The target was a protein annotated as a helicase, of which the sequence used may represent a single domain. Its binding site was a mainly helical surface, approached by an 88-residue minibinder with three helices.

Target sequence: MKFRFLLWMLGLLMARASRNNPAFQQQLAGKDLTFQLQTADGKVARHFVVNDQRIRSASGTVAEPAFAIVFRDAAFGFDTLQAKNNQLAFMKGIQDKDIQIKGNPALVIWFQGLVKYLKPRKKTA

Starting binder sequence: SLKKIKLKLLEKRLKRQQERLSALLDENPDVNVSAYKHAPDYKKYKETGEKKKIKVPGMNQEEIYEAFEKIFDTIEKIEKTRKEIAAV

This is the structural model for those sequences.
Amino acid sequence: MKFRFLLWMLGLLMARASRNNPAFQQQLAGKDLTFQLQTADGKVARHFVVNDQRIRSASGTVAEPAFAIVFRDAAFGFDTLQAKNNQLAFMKGIQDKDIQIKGNPALVIWFQGLVKYLKPRKKTA
Amino acid sequence: SLKKIKLKLLEKRLKRQQERLSALLDENPDVNVSAYKHAPDYKKYKETGEKKKIKVPGMNQEEIYEAFEKIFDTIEKIEKTRKEIAAV
Repeated sequence: MKFRFLLWMLGLLMARASRNNPAFQQQLAGKDLTFQLQTADGKVARHFVVNDQRIRSASGTVAEPAFAIVFRDAAFGFDTLQAKNNQLAFMKGIQDKDIQIKGNPALVIWFQGLVKYLKPRKKTA
Repeated sequence: SLKKIKLKLLEKRLKRQQERLSALLDENPDVNVSAYKHAPDYKKYKETGEKKKIKVPGMNQEEIYEAFEKIFDTIEKIEKTRKEIAAV
């Protein structure tokens, strides 16, 4: 499943950035929370634990995440996380009820900011 | 070619629209959070005229709905521009 692999890869990239990227580490300052990404049918899920400016992740859900992002299905979730403009993709998905946010929406905005650090950098001139 | 020129113009428009959306959302962090929470409610309002009471610190209902209109109209313009680019 492409989405399950993408979430696993996201967990590895976040864990690496939390150890090796000072700008990313600064975005984790003061955060002590668990969040999760999942499909509505529950067949694909991954949770991320943020503590002491580090992130680790594992498959599955937790009982009380600070927020959860619930995608209509795996294909939609894969396309949304791969979108060039995540902010636009999330807002439209929420408006159309293809994405449900459980918990604090401000933390979803924070999460979108983290993802920007994980994308390939374009060479500057 | 005419296609290359058209794509260049459309991509410039898309960039400006995306910058506008970012600016609108950065203008007031509480509006940004509220837009994520109430995006389905705004869509229902545009479809039916039914206004739901929305709370944003320091703003009345008219100000809130005007801010939402700017944000969601910009989102629709971006989607239209992306479709035009794909059609070239």

The site included the target's helical stretches from Gln87 to Asp96 and from Pro105 to Gln112, with Asn85 and Lys97 in loops. All structures and binding effects were computed, not measured, and reflect how a prediction model judged the interface. Each mutant was made from, and compared with, the best design so far, termed the parent. Changes always refer to the binder.

The p.Pro40Lys mutant was predicted to bind the target less tightly than the parent. In helix 2, both proline and lysine lay against target Ile94, Gln95 and Lys97, so the contacts did not explain the decline. A positive charge beside Lys97 may have been unfavorable.

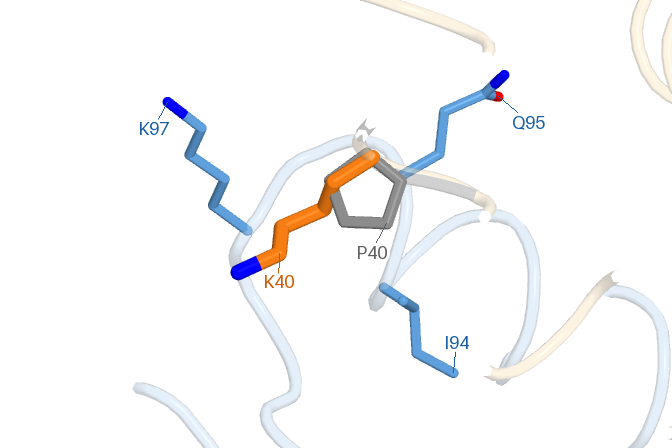
Close-up of p.Pro40Lys with target Ile94, Gln95 and Lys97, showing the old side chain in gray, the new one in orange and target residues in blue. Each close-up shows one of several predicted models, with close polar atoms joined by dashes; the description keeps to bonds found in a majority of the models.

Between the parent and p.Lys43Met, the better predicted binder was the parent, by a wide margin. Lys43, in helix 2, had rested on target Gln95 and formed a salt bridge with Asp96. Methionine offered similar length but no charge to pair with the aspartate, and the mutant could not be placed reliably on the target.

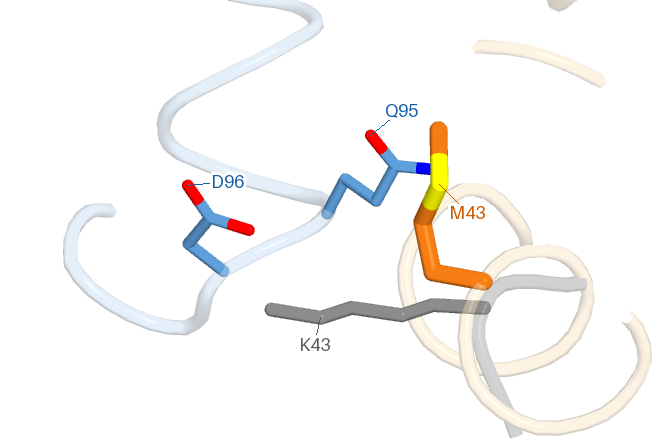
The p.Lys43Met mutant laid onto the parent's pose, with target Gln95 and Asp96.

With p.Lys43Pro, modelled binding was far weaker. No dependable binding arrangement emerged. Proline could not preserve the salt bridge to target Asp96, and its lack of a backbone amide hydrogen may also have disturbed helix 2.

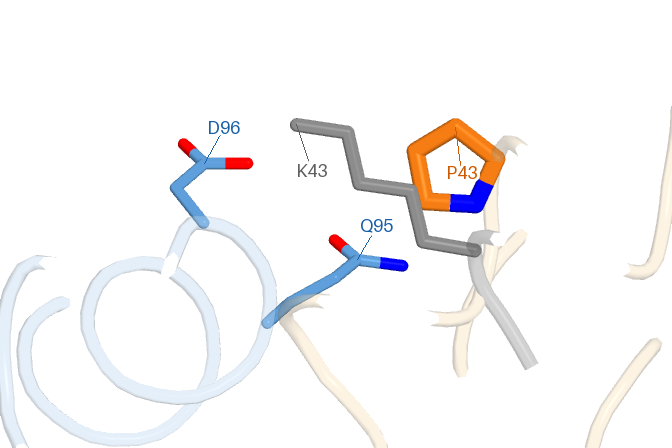
The p.Lys43Pro mutant laid onto the parent's pose, with target Gln95 and Asp96.

The p.Phe72Leu change appeared, in the prediction, to hurt binding severely. Phe72, in helix 3, had packed against target Met91 and Gln95, whereas the mutant's position on the target was uncertain. Leucine, although hydrophobic, probably could not reproduce the fit of the broad, flat ring.

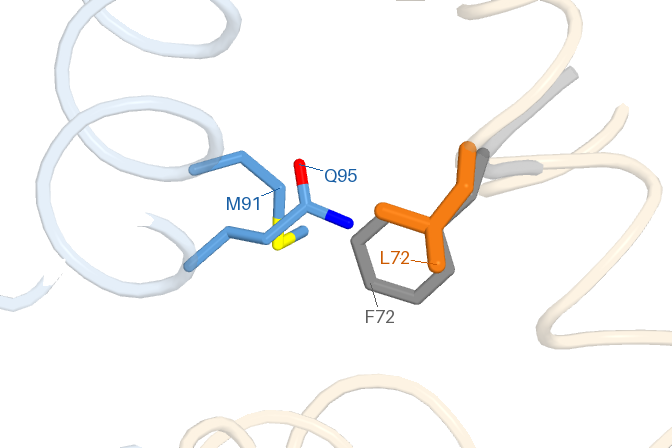
The p.Phe72Leu mutant laid onto the parent's pose, with target Met91 and Gln95.

For binding to the target, p.Gln18Asn was predicted to be beneficial. Gln18, in helix 1, had only grazed target Asn85, but asparagine formed a hydrogen bond with it. Shortening the side chain by one methylene apparently positioned its polar end better. This mutant became the parent.

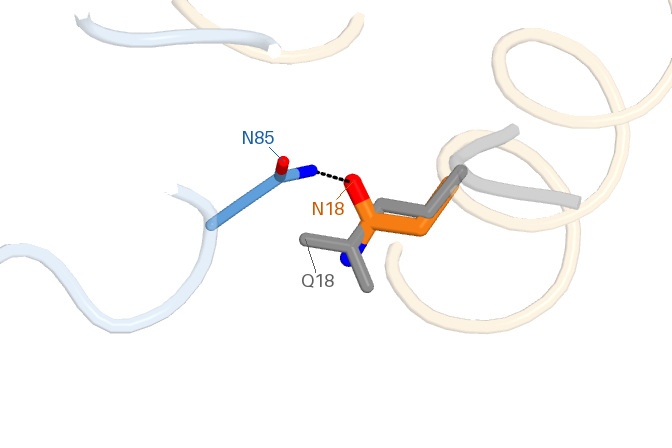
Close-up of p.Gln18Asn with target Asn85.

The complex with p.Asn32Asp/p.Glu76Lys was computed to be much weaker than the parent's. Asn32, in helix 2, had contacted target Ile109, and Glu76, in helix 3, had formed a salt bridge with target Lys92. The mutant had no well-defined binding mode. Reversing the charge opposite Lys92 was a plausible cause, as was placing a carboxylate by Ile109, but the two were not separated.

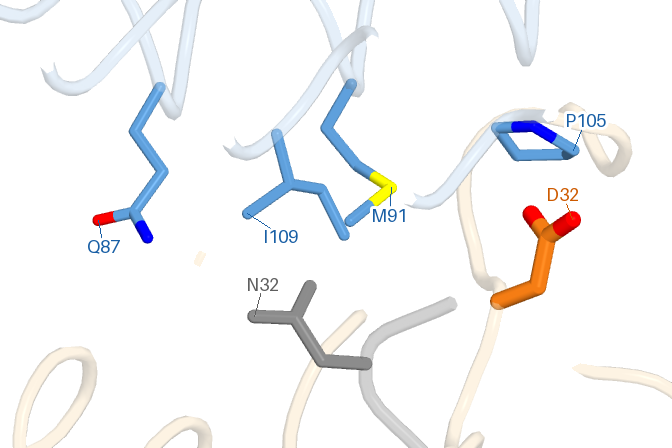
The p.Asn32Asp change, with the mutant laid onto the parent's pose beside target Gln87, Met91, Pro105 and Ile109.

Of the parent and p.Ala39Arg, the prediction strongly favored the parent. The methyl group of Ala39, in helix 2, had sat against target Ile94 and Gln95. The arginine mutant yielded no trustworthy complex, suggesting that this spot had little room for a long, charged side chain.

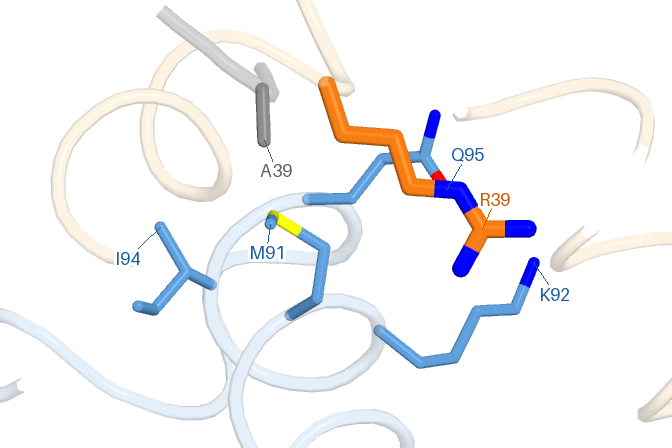
The p.Ala39Arg mutant laid onto the parent's pose, with target Met91, Lys92, Ile94 and Gln95.

The p.Leu21Phe/p.Glu79Met mutant was expected to bind far worse. Leu21, in helix 1, had packed against target Leu88, which Glu79, in helix 3, had only brushed. The model could not settle on a placement for the mutant. Crowding by phenylalanine or loss of the negative charge might have contributed, but neither change was tested alone.

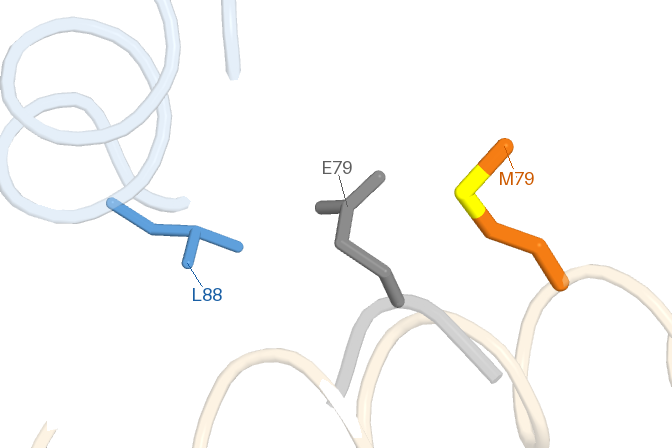
The p.Glu79Met change, with the mutant laid onto the parent's pose beside target Leu88.

The prediction for p.Phe72Tyr pointed to substantial harm to binding. Tyrosine retained the contacts with target Met91 and Gln95, but binder Ala35 lost its packing against Met91, and binder Glu76 lost its salt bridge to Lys92. The added hydroxyl may have shifted the interface. Together with the leucine result, this suggested a close fit around phenylalanine.

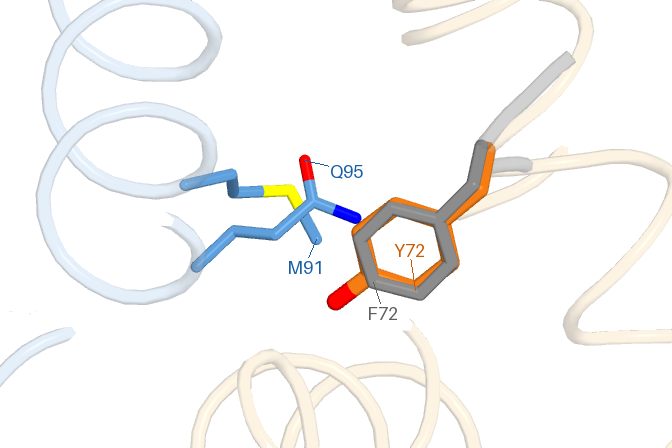
Close-up of p.Phe72Tyr with target Met91 and Gln95.

The computed effect of p.Glu79His on binding was strongly detrimental. Glutamate had made marginal contact with target Leu88, whereas histidine lay against Lys92. Removing an acid near that lysine might have mattered, but the contacts did not account for so large a decline.

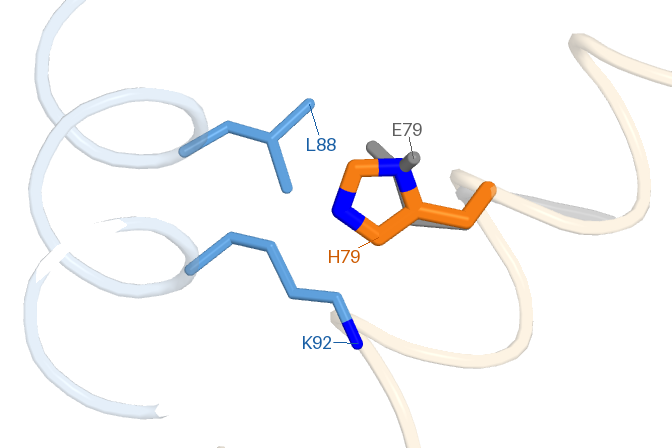
Close-up of p.Glu79His with target Leu88 and Lys92.

The target was predicted to bind p.Asn18Asp/p.Arg82Lys more tightly than it bound the parent. Aspartate kept the hydrogen bond to target Asn85, while in helix 3 the packing of Arg82 against Leu88 dwindled to a slight touch with lysine. A carboxylate may have been a better hydrogen-bond acceptor, but neither change could be credited individually. Both were carried into the new parent.

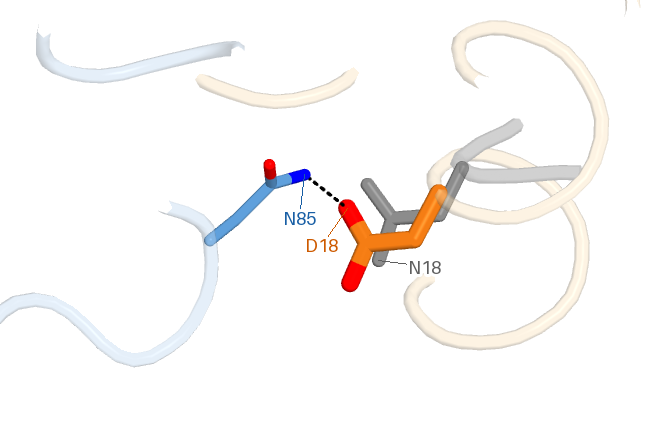
Close-up of p.Asn18Asp with target Asn85.

When p.Lys43Asn was set against the parent, the parent was the better modelled binder. Asparagine still rested on target Gln95 and formed hydrogen bonds with its side chain and backbone. However, the salt bridge to Asp96 disappeared, as did the packing of binder Pro40 against Gln95. The new bonds apparently did not compensate.

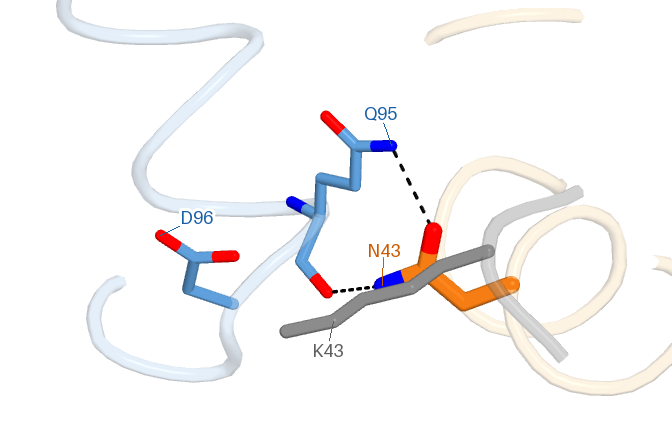
Close-up of p.Lys43Asn with target Gln95 and Asp96.

For p.Lys43Ala/p.Glu79Gln, predicted binding was weaker. Alanine kept contact with target Gln95 but could not pair with Asp96. Gln79 skimmed Leu88 and Lys92, where glutamate in this parent had skimmed only Lys92. The missing salt bridge fitted the other results at position 43, although the second change may have contributed.

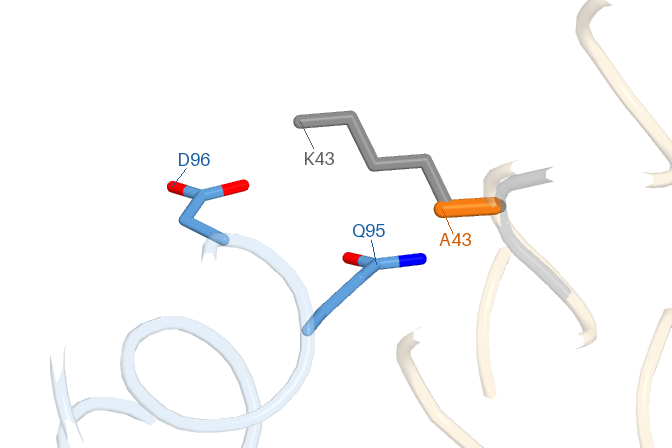
Close-up of p.Lys43Ala with target Gln95 and Asp96.

The p.Glu19Asp change seemed not to matter for computed binding. Neither residue at this helix 1 position made consistent contact with the target, and the charge was conserved. The parent was retained.

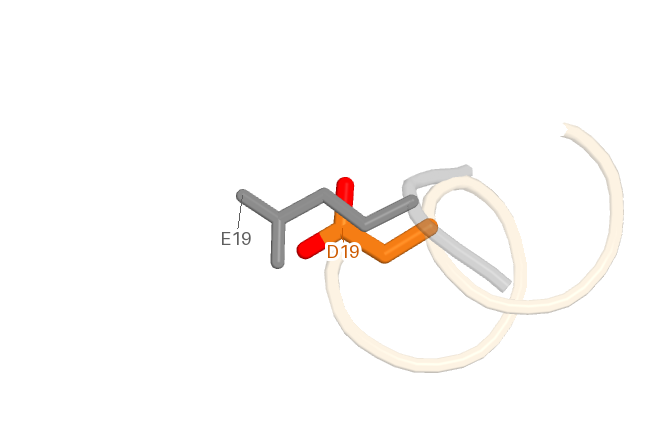
Close-up of p.Glu19Asp, with no target residue near enough to be drawn.

For target binding, p.Lys37Arg/p.Glu79Phe was predicted to be neutral. In helix 2, Arg37 packed against target Pro105, which lysine had scarcely reached. Phe79 packed against Leu88 and Lys92, replacing a faint contact with Lys92. The extra packing brought no net gain, although opposing effects could have cancelled, and neither change was kept. An acid at position 79 was evidently dispensable in this combination.

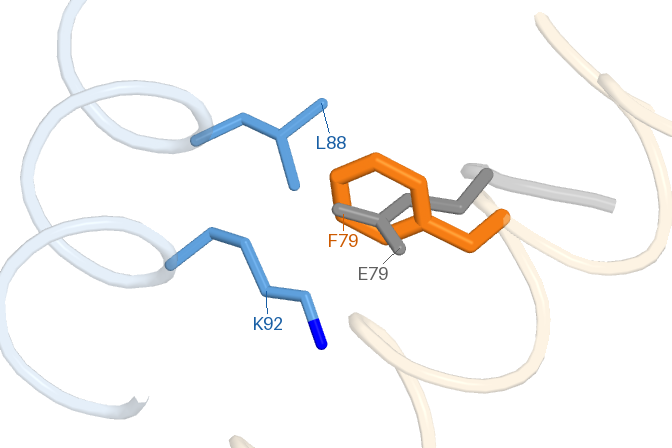
Close-up of p.Glu79Phe with target Leu88 and Lys92.

The p.Lys43Ile/p.Ile78Met mutant was modelled as binding much less tightly than the parent. No reliable complex was obtained. Isoleucine could not maintain the salt bridge to target Asp96, and methionine replaced a helix 3 residue that had packed against Leu88. Their shares were unresolved. Charge loss alone also did not explain why methionine, proline and isoleucine at position 43 accompanied larger declines than asparagine or alanine.

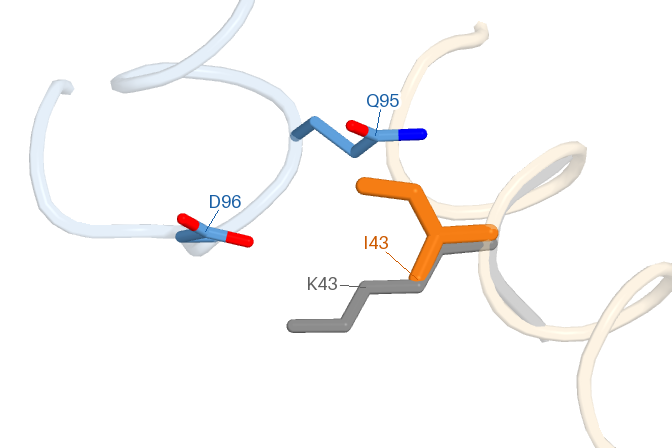
The p.Lys43Ile change, with the mutant laid onto the parent's pose beside target Gln95 and Asp96.

Of the parent and p.Val33Lys, the parent was expected to bind better. Val33, in helix 2, had covered target Pro105, Ala106 and Ile109, whereas lysine no longer contacted Ile109. A compact, branched hydrocarbon probably suited this nonpolar patch better than a flexible, charged chain.

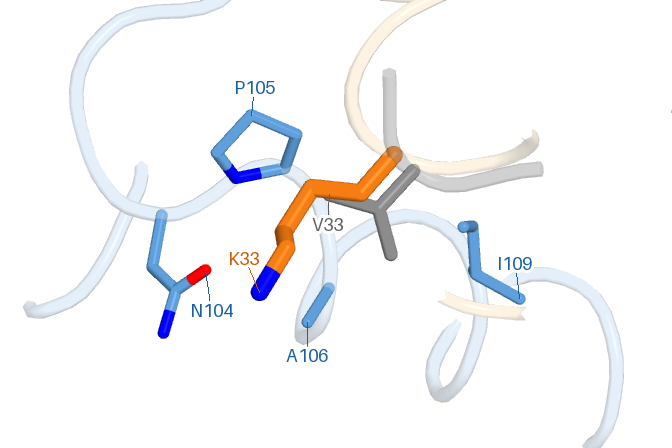
Close-up of p.Val33Lys with target Asn104, Pro105, Ala106 and Ile109.

With p.Asn32Lys, predicted binding improved. Lysine preserved the contact with target Ile109 and added a hydrogen bond to Gln87, although binder Ala35 no longer packed against Met91. The longer side chain apparently let its hydrocarbon portion lie against the isoleucine while its amino group reached the glutamine. This mutant became the parent.

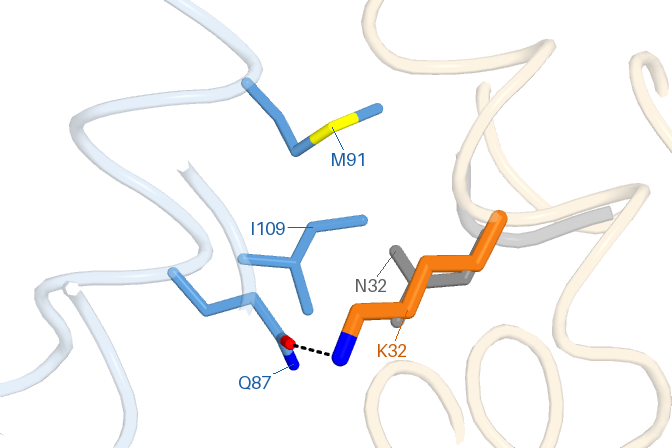
Close-up of p.Asn32Lys with target Gln87, Met91 and Ile109.

The p.Lys32Tyr change appeared to make little difference to modelled binding. Tyrosine kept the hydrogen bond to target Gln87 and the contact with Ile109, and also packed against Met91. Binder Ser22 and Asp26 gained hydrogen bonds to Gln87, and Ala35 returned to Met91. These additions gave no net advantage, suggesting that spanning Ile109 and Gln87 mattered more than charge. The parent was retained.

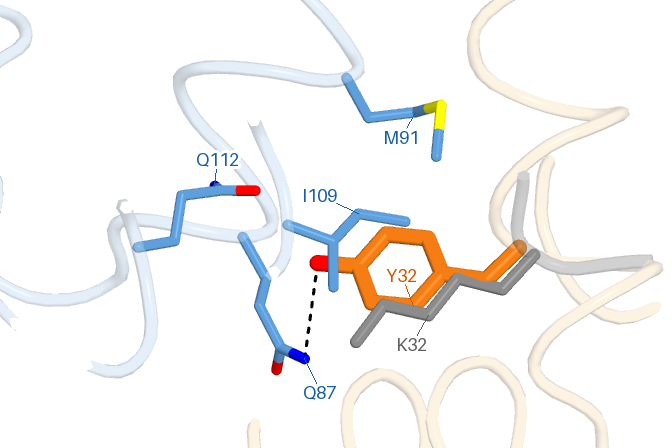
Close-up of p.Lys32Tyr with target Gln87, Met91, Ile109 and Gln112.

The best design overall was p.Gln18Asp/p.Asn32Lys/p.Arg82Lys, relative to the starting sequence. It was predicted to bind far better than the starting design, and its interface was modelled with confidence.

Final binder sequence: SLKKIKLKLLEKRLKRQDERLSALLDENPDVKVSAYKHAPDYKKYKETGEKKKIKVPGMNQEEIYEAFEKIFDTIEKIEKTKKEIAAV

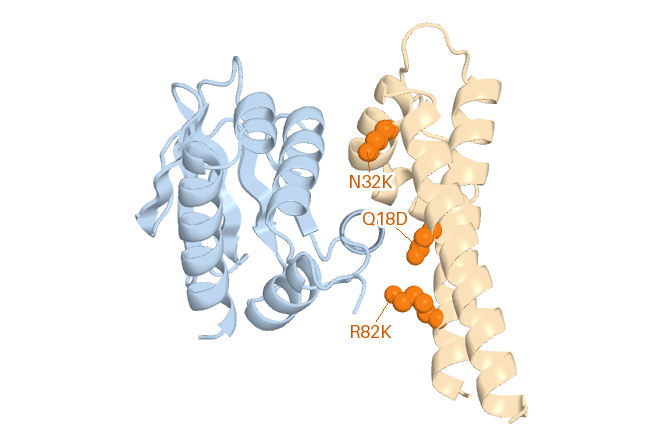
The whole final complex, with the target in pale blue, the binder in pale orange and side chains differing from the start as orange spheres.

Taken together, the predictions favored a closely fitted, largely nonpolar interface with specific polar partners. On the binder, this meant phenylalanine at position 72 against target Met91 and Gln95, small residues (Ala39 and Pro40) against Ile94 and Gln95, and compact, hydrophobic Val33 over Pro105, Ala106 and Ile109. Binder Leu21, Ile75 and Ile78 covered target Leu88, Leu25 lay against Gln87, and Tyr36 spanned Met91, Ile94 and Ile109 while hydrogen bonding to Gln112. These five were never changed alone, so their individual importance remained untested.

Among the polar contacts, the predictions favored lysine at binder position 43 for target Asp96, a short hydrogen-bonding residue at 18 for Asn85, and a long, polar-tipped residue at 32, lysine or tyrosine, reaching both Ile109 and Gln87. They disfavored removing the charge at 43, putting long basic side chains at 33, 39 or 40, replacing Phe72 even conservatively, and introducing histidine at 79. Charge reversal at 76, opposite target Lys92, was suspect but never isolated. Additional contacts did not by themselves ensure better predicted binding.